Biochemist: A phenylalanine in a target loop stands out at this site, with residues from two binder helices gathered around it. The target is a cytochrome c domain-containing protein from a Myxococcales bacterium.

Its sequence is: MTSRSWWLAAVAASVAACSGDDGGTAADAGPPDARIVNGCPALEEPQAAPGDAIDGDTYVTFAMGFFSQHCIRCHSSTLAGADRNGAPAGYNWDVEATMRMHLAEIRNAVGVANFMPFSGPQPTCAERQRLVRWIDADAP

The starting 65-residue minibinder is: SEEARRKELKMSVRILIEMLLNTDDVSEDKKEYLKSLDLEDLTIEELREKEEEFMEEMKNIVENR

Backbone model:
């Protein structure tokens, strides 16, 4: 069993990148470099962001406003044709029941891959993760 | 995990394909290609490449309408 004091001392001498033929085990454990999509790192799998969304967020206190501010300009039941910018029929986030049928897709597009919204003002990275947390709490 | 990552990538690509199919700006030949694509046959890297390609295509459509 190698001594952990060896490791600590070696860290101080560190790692001068010059030794780099096998920074391997720690480097290999790291995630791939994240792409930046709409100003935020795309996660490619779900994870909670540091500084967790506020407990007690509900549809009424948080998510309705989020959808109104960022989503319904394309995802509204009142829009038709080109005004929807490709949003499929029935993907209407102004209608609570319809929105709740698509939570996994909303979670992915807004808070994992970050490609929504395609244009206009963007949620902050923290707001995206707050929406993810609301969905993961069963969207109260 | 790689299974969770693959699942999220497949979902992203599927959503983007549905959006591309739902716009008049995409040619019928391109739509036929998109309908024929079987995401279960793609590797994670291929899914990532499709995700990026289709994101860019949708962004261009929305910005140039």
């Amino acid at each position: 069993m190698t001594s952990r004091s060896w490791w600590l001392a070696a860290v101080a001498a560190s790692v001068a990148a010059c030794s780099g033929d096998d920074g391997g085990t720690a480097a290999d454990a790291g995630p791939p470099d994240a792409r930046i999509v709409n100003g935020c790192p795309a996660l490619e799998e779900p994870q909670a962001a540091p500084g967790d969304a506020i407990d007690g967020d509900t549809y009424v206190t948080f998510a309705m406003g989020f959808f109104s501010q960022h989503c319904i300009r394309c995802h509204s039941s009142t829009l038709a044709g080109a005004d929807r910018n490709g949003a499929p029929a029935g993907y209407n986030w102004d209608v609570e029941a319809t929105m709740r049928m698509h939570l996994a897709e909303i979670r992915n597009a807004v808070g994992v891959a970050n490609f929504m919204p395609f244009s206009g003002p963007q949620p902050t990275c923290a707001e995206r993760q707050r929406l993810v947390r609301w969905i993961d709490a069963d969207a109260p | 995990s790689e299974e969770a990552r693959r699942k999220e990538l497949k979902m992203s690509v599927r959503i983007l394909i549905e959006m591309l199919l739902n716009t008049d700006d995409v040619s019928e030949d391109k739509k036929e290609y998109l309908k024929s694509l079987d995401l279960e046959d793609l590797t994670i890297e291929e899914l990532r490449e499709k995700e990026e390609e289709f994101m860019e295509e949708m962004k261009n459509i929305v910005e140039n309408r």

How do they meet?

Structural biologist: Every structure and binding effect we discuss is computed, not measured. Your phenylalanine is target Phe118. It and nearby Phe115 meet the binder's first and third helices, while the first helix also runs past target Glu44, Glu105 and Asn108.

Biochemist: The first design swaps binder Lys30 to Glu and Val62 to Ile. What happens?

Structural biologist: The pair is predicted to stabilize the complex, and both enter the running best. Ile62, in the third helix, rests against target Asn85 and Phe118 as valine does. Its extra carbon may fill that space better. Position 30 has no lasting target contact either way, but neither swap is tested alone.

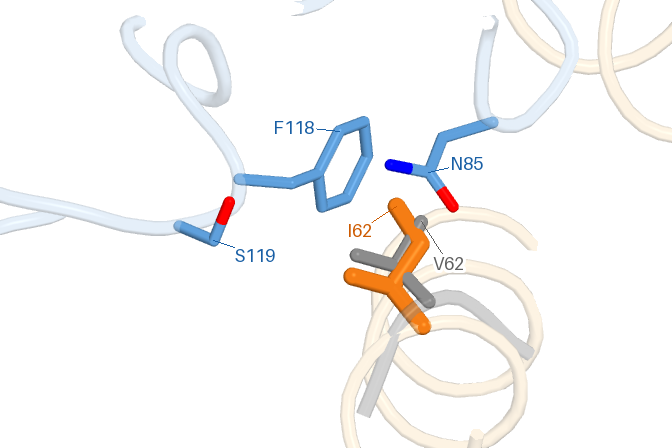
Binder Val62 to Ile beside target Asn85, Phe118 and Ser119, with the old side chain gray, the new one orange and target residues blue. In every panel, a dashed line is a polar contact in that particular model; a bond that most other predictions lack is treated as absent in the text.

Biochemist: What about Ser1 to Arg, Met11 to Arg, Arg14 to Gln and Glu51 to Asn?

Structural biologist: They are predicted to destabilize the complex greatly, leaving no reliable pose. In the running best, Met11 lies against target Ala104, Glu105 and Asn108, while binder Arg14 and Glu51 form salt bridges with target Glu105 and Arg35. Removing both charge pairs may contribute.

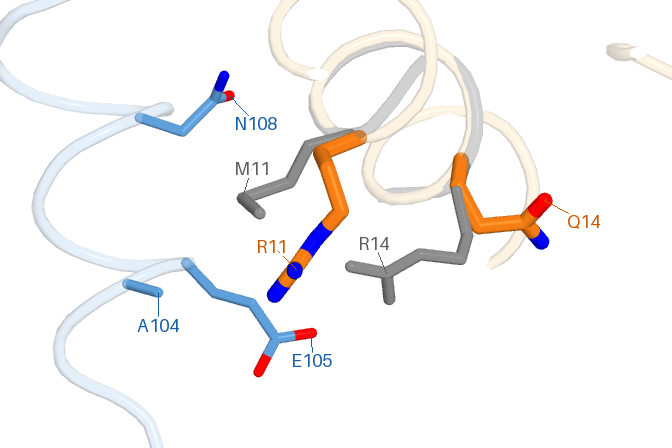
Met11 to Arg and Arg14 to Gln, overlaid on the earlier pose, near target Ala104, Glu105 and Asn108.

Biochemist: And Ser12 to Asn, in the first helix?

Structural biologist: A large destabilization is predicted. Serine only grazes target Asn108, Ala113 and Phe115. Asparagine presses on Phe115, but binder Glu8 loses its hydrogen bonds to target Asn108, and binder Arg14 its salt bridge. The spot may be too tight for a larger residue.

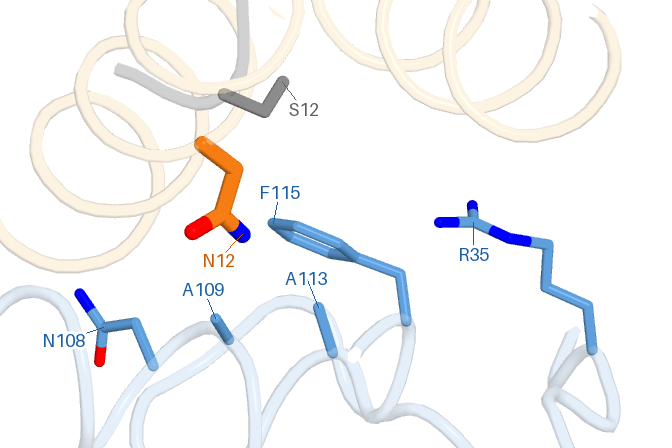
Ser12 to Asn among target Asn108, Ala113 and Phe115.

Biochemist: How does Tyr33 to Phe fare?

Structural biologist: Predicted stability is about unchanged, so tyrosine stays. It has no persistent target contact from the second helix. Phenylalanine meets target Trp6 and Trp7, outside the main site, to no evident benefit.

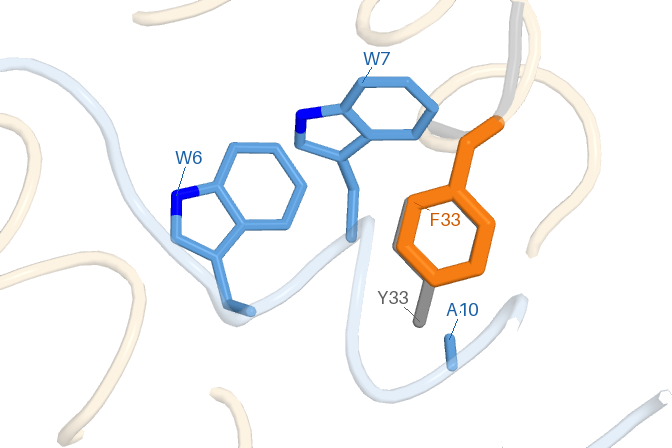
Tyr33 to Phe near target Trp6 and Trp7, with the old binder overlaid on the new pose.

Biochemist: Suppose we combine Met11 to His, Ser12 to Thr, Arg14 to Phe and Met19 to Phe?

Structural biologist: That is predicted to destabilize the complex severely. Phe19 keeps methionine's contacts with target Met116 and Phe118 and adds Gly86, Ala87 and Pro88. However, the binder shifts, His11 only brushes target Asn108, and Phe14 cannot pair with target Glu105. Extra packing in one place apparently fails to cover losses elsewhere.

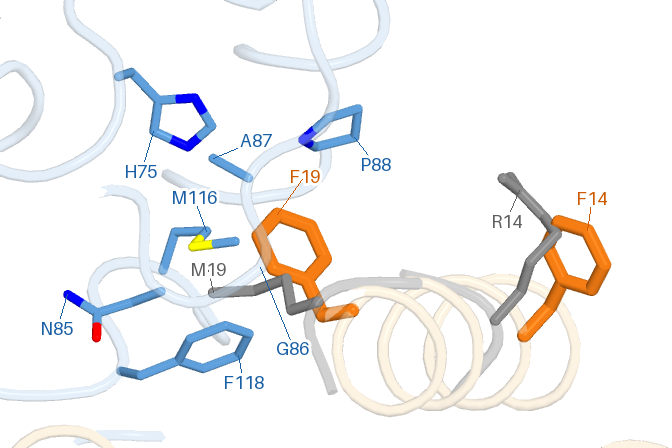
Met19 to Phe and Arg14 to Phe, with target Gly86, Pro88, Met116 and Phe118.

Biochemist: What does Leu16 to Pro do?

Structural biologist: It strongly destabilizes the predicted complex, and no dependable pose emerges. Leucine sits against target Phe115 and Phe118. Proline lacks both its reach and a backbone amide hydrogen, so it probably disrupts the first helix too.

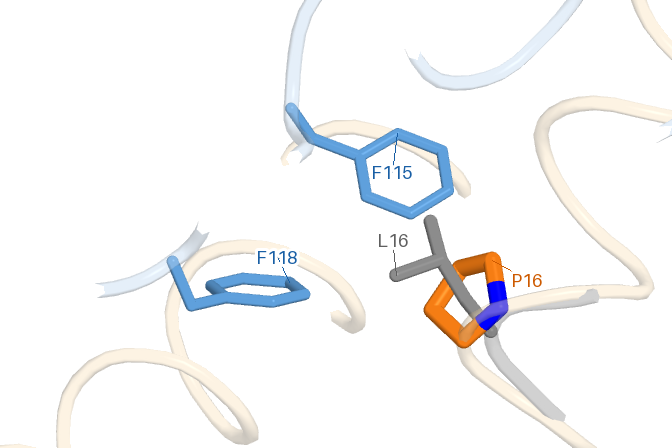
Leu16 to Pro, overlaid on the earlier pose, beside target Phe115 and Phe118.

Biochemist: And Glu18 to Gln?

Structural biologist: The prediction is a much less stable complex. Glutamine removes a negative charge close to target Glu105 and hydrogen-bonds to target Tyr91, which both look helpful. Farther away, binder Ser1 and Arg5 lose contacts with target Glu45 and Glu44, but the local chemistry doesn't explain the result.

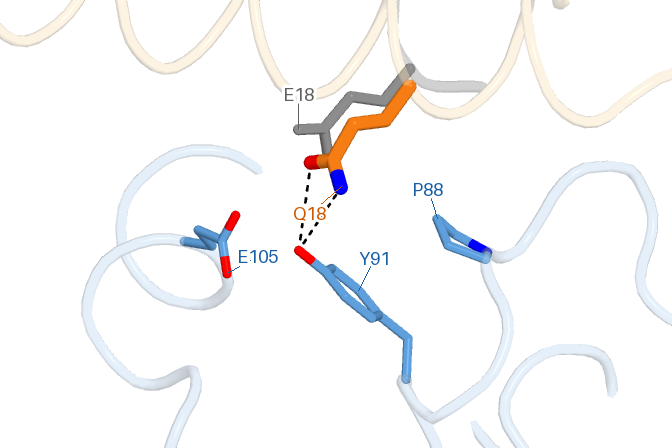
Glu18 to Gln near target Pro88, Tyr91 and Glu105.

Biochemist: How about Leu16 to Met?

Structural biologist: This swap is predicted to destabilize the complex. Methionine keeps target Phe115 but lets go of Phe118. Branched leucine seems better shaped to span both rings.

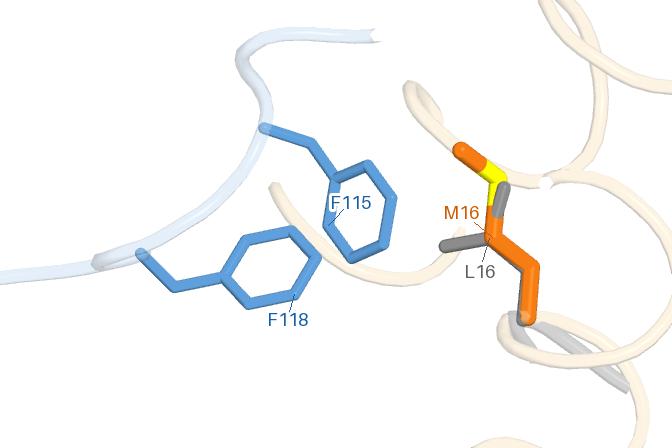
Leu16 to Met beside target Phe115 and Phe118.

Biochemist: What follows from Glu8 to Arg, Ser12 to Gly, Glu51 to Ala and Lys59 to Glu?

Structural biologist: A steep predicted destabilization, with the binder's placement uncertain. Ala51 cannot keep the salt bridge to target Arg35, position 59 reverses charge beside target Phe118, and glycine tends to loosen helices. Any of these could matter.

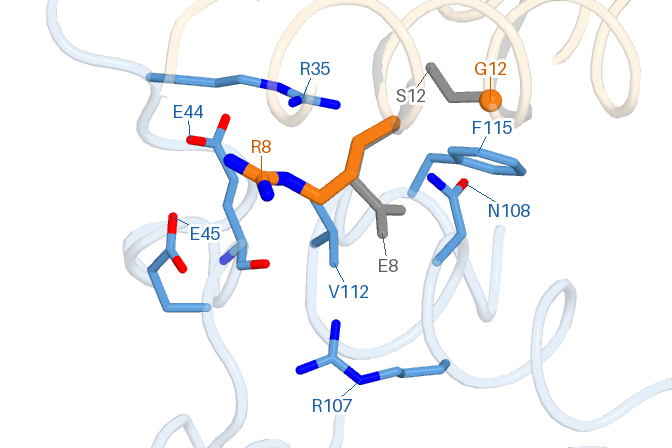
Glu8 to Arg and Ser12 to Gly, overlaid on the earlier pose, near target Glu44, Asn108 and Phe115.

Biochemist: And Glu8 to Arg alone?

Structural biologist: It leaves predicted stability essentially level, and the running best stands. Like glutamate, arginine hydrogen-bonds to target Asn108 and touches Val112; it also bonds to the backbone of target Glu44. This swap alone therefore doesn't account for the previous design's fall.

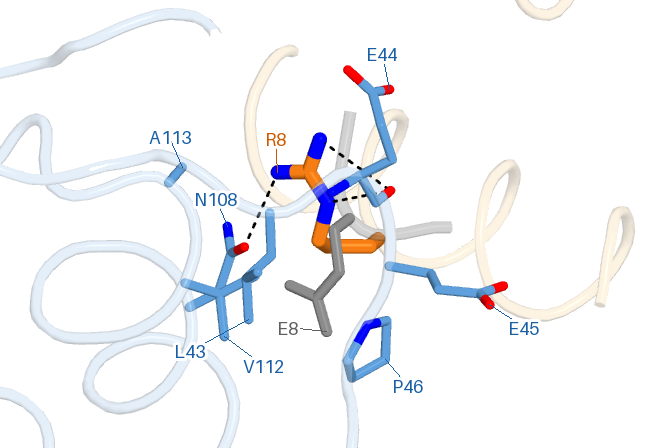
Glu8 to Arg among target Glu44, Pro46, Asn108 and Val112.

Biochemist: What of Ser12 to Phe, Ile15 to Thr, Glu18 to Asp and Arg48 to Lys?

Structural biologist: Together they are predicted to destabilize the complex sharply. Without a trustworthy pose, I can only infer that phenylalanine crowds position 12, or that smaller, polar threonine weakens isoleucine's packing against target Glu105, Asn108 and Phe115.

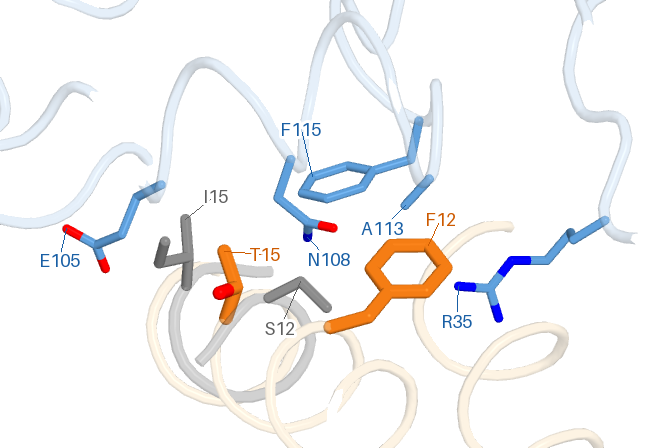
Ser12 to Phe and Ile15 to Thr near target Glu105, Asn108 and Phe115.

Biochemist: Take Ser1 to Phe, Glu49 to Gln, Glu51 to Tyr and Met58 to Glu.

Structural biologist: Heavy destabilization is predicted, again with no settled arrangement. Met58 lies against target Phe118, an unlikely home for a carboxylate, and Tyr51 gives up the charge that pairs with target Arg35. Their effects can't be separated.

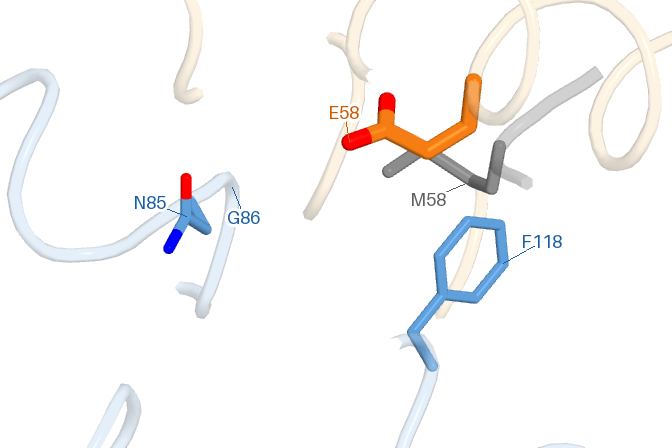
Met58 to Glu near target Asn85, Gly86 and Phe118.

Biochemist: And Met55 to Gly with Arg65 to Gln?

Structural biologist: This design is predicted to destabilize the complex greatly. Met55 covers target Val37, Ala113 and Phe115, whereas glycine scarcely reaches Phe118 and may weaken the third helix. Gln65 loses arginine's hydrogen bond to the backbone of target Ala82, and the binder moves.

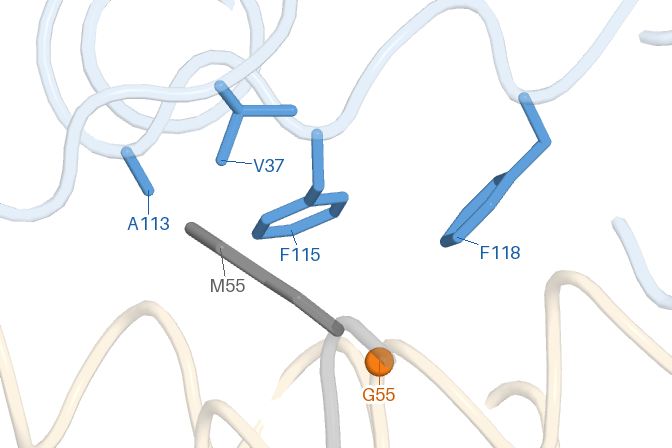
Met55 to Gly with target Val37, Ala113, Phe115 and Phe118.

Biochemist: What does Glu8 to Lys give?

Structural biologist: A destabilized complex, by prediction. Lysine lies along target Glu44, Glu45 and Pro46 without glutamate's hydrogen bonds to Asn108. Since arginine is tolerated, the missing bonds are a likelier cause than positive charge.

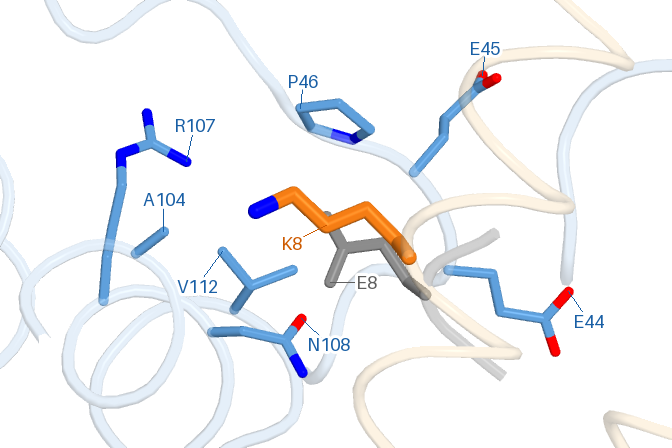
Glu8 to Lys among target Glu44, Glu45, Pro46 and Asn108.

Biochemist: And Glu8 to Met?

Structural biologist: It too is predicted to destabilize the complex. Methionine touches target Pro46, Asn108 and Val112 but makes no hydrogen bond there, suggesting that packing alone is not enough.

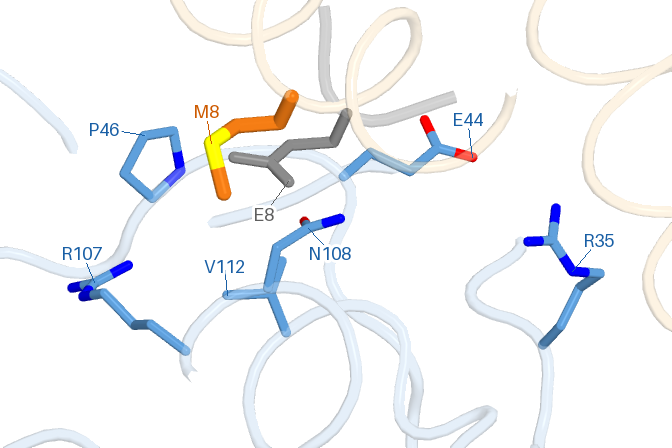
Glu8 to Met beside target Pro46, Asn108 and Val112.

Biochemist: How does Thr23 to Leu fare?

Structural biologist: Leucine is predicted to stabilize the complex and joins the running best. Threonine, in the loop after the first helix, has no consistent target contact. The longer, nonpolar leucine reaches target Asn85 and Gly86, apparently outweighing binder Asn22's lost hydrogen bond to the backbone of target Ala87.

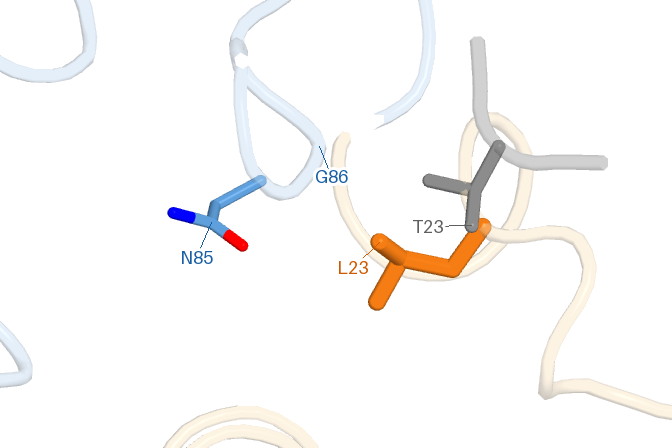
Thr23 to Leu beside target Asn85 and Gly86.

Biochemist: What about Ser12 to Asn on this new background?

Structural biologist: Destabilization is again predicted, though by less. Here serine hydrogen-bonds to target Asn108. Asparagine trades that for contact with target Phe115, and binder Glu8 once more loses its bonds to Asn108.

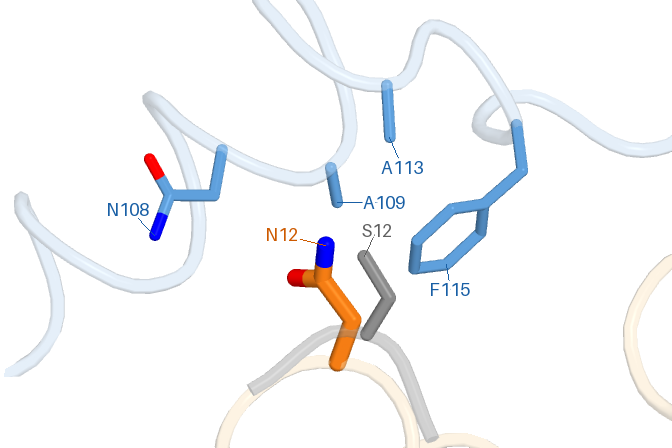
Ser12 to Asn near target Asn108, Ala109, Ala113 and Phe115.

Biochemist: And Arg14 to Glu?

Structural biologist: The reversal is predicted to destabilize the complex. Arginine only skims target Glu105 here, and glutamate finds no regular partner. Repulsion between the two acids is a plausible cause.

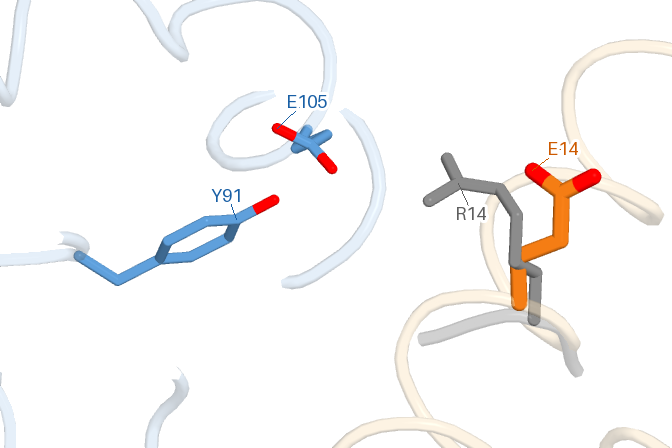
Arg14 to Glu near target Tyr91 and Glu105.

Biochemist: What happens with Glu8 to Asn, Met19 to His, Asp29 to Glu and Met55 to Ala?

Structural biologist: They are predicted to stabilize the complex, and all four are kept. Asn8 gives up a salt bridge to target Arg107, but retains a backbone hydrogen bond with Asn108 and adds one to Glu44's backbone. His19 keeps target Gly86, Met116 and Phe118, and its ring adds Ala87 and Pro88. Ala55 loses target Val37 yet still meets Phe115, while position 29 has no steady partner before or after. No single swap can take the credit.

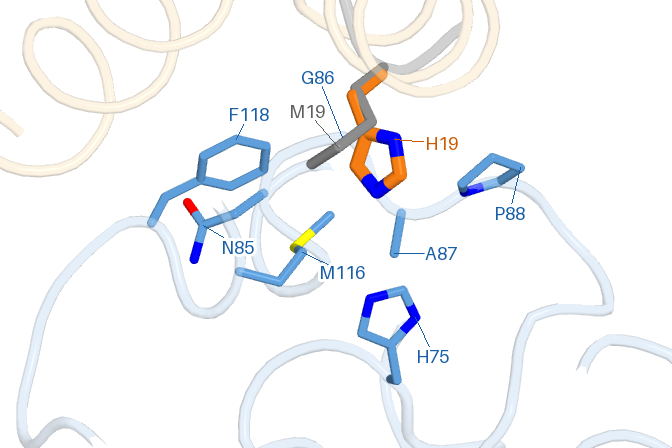
Met19 to His among target Gly86, Ala87, Pro88, Met116 and Phe118.

Biochemist: Which design is best overall?

Structural biologist: That one, with a complex predicted to be far more stable than the starting one. It carries Glu8 to Asn, Met19 to His, Thr23 to Leu, Asp29 to Glu, Lys30 to Glu, Met55 to Ala and Val62 to Ile.

Its sequence is: SEEARRKNLKMSVRILIEHLLNLDDVSEEEKEYLKSLDLEDLTIEELREKEEEFAEEMKNIIENR

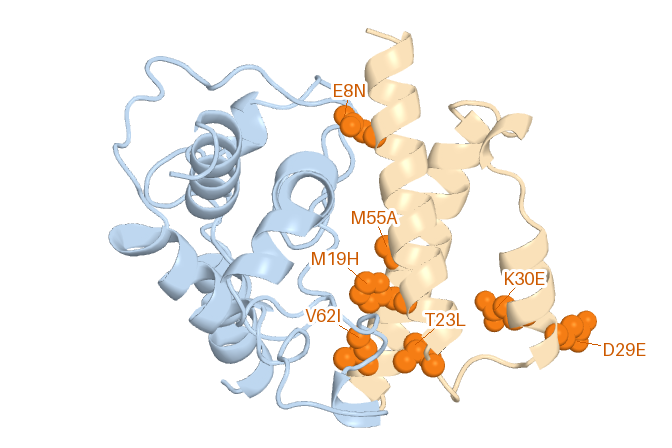
The whole final complex, with the target pale blue, the binder pale orange and side chains that differ from the start as orange spheres.

Biochemist: So what does this target want from a binder?

Structural biologist: The predictions favor nonpolar cover for target Phe115 and Phe118, supplied by binder Ile15, Leu16, Ala55, Met58 and Ile62. Against the target loop from Asn85 to Pro88, they favor binder Leu23 and accommodate His19. Near target Asn108, they prefer a small serine at binder position 12 and a residue at position 8 that preserves hydrogen bonding. They also favor keeping binder Arg14 and Glu18 and, on evidence from combined swaps only, Glu51 opposite target Arg35. They argue against extra bulk at 12, proline or methionine at 16, lysine or methionine at 8, an acid at 14 and, less certainly, glycine in the contacting helices.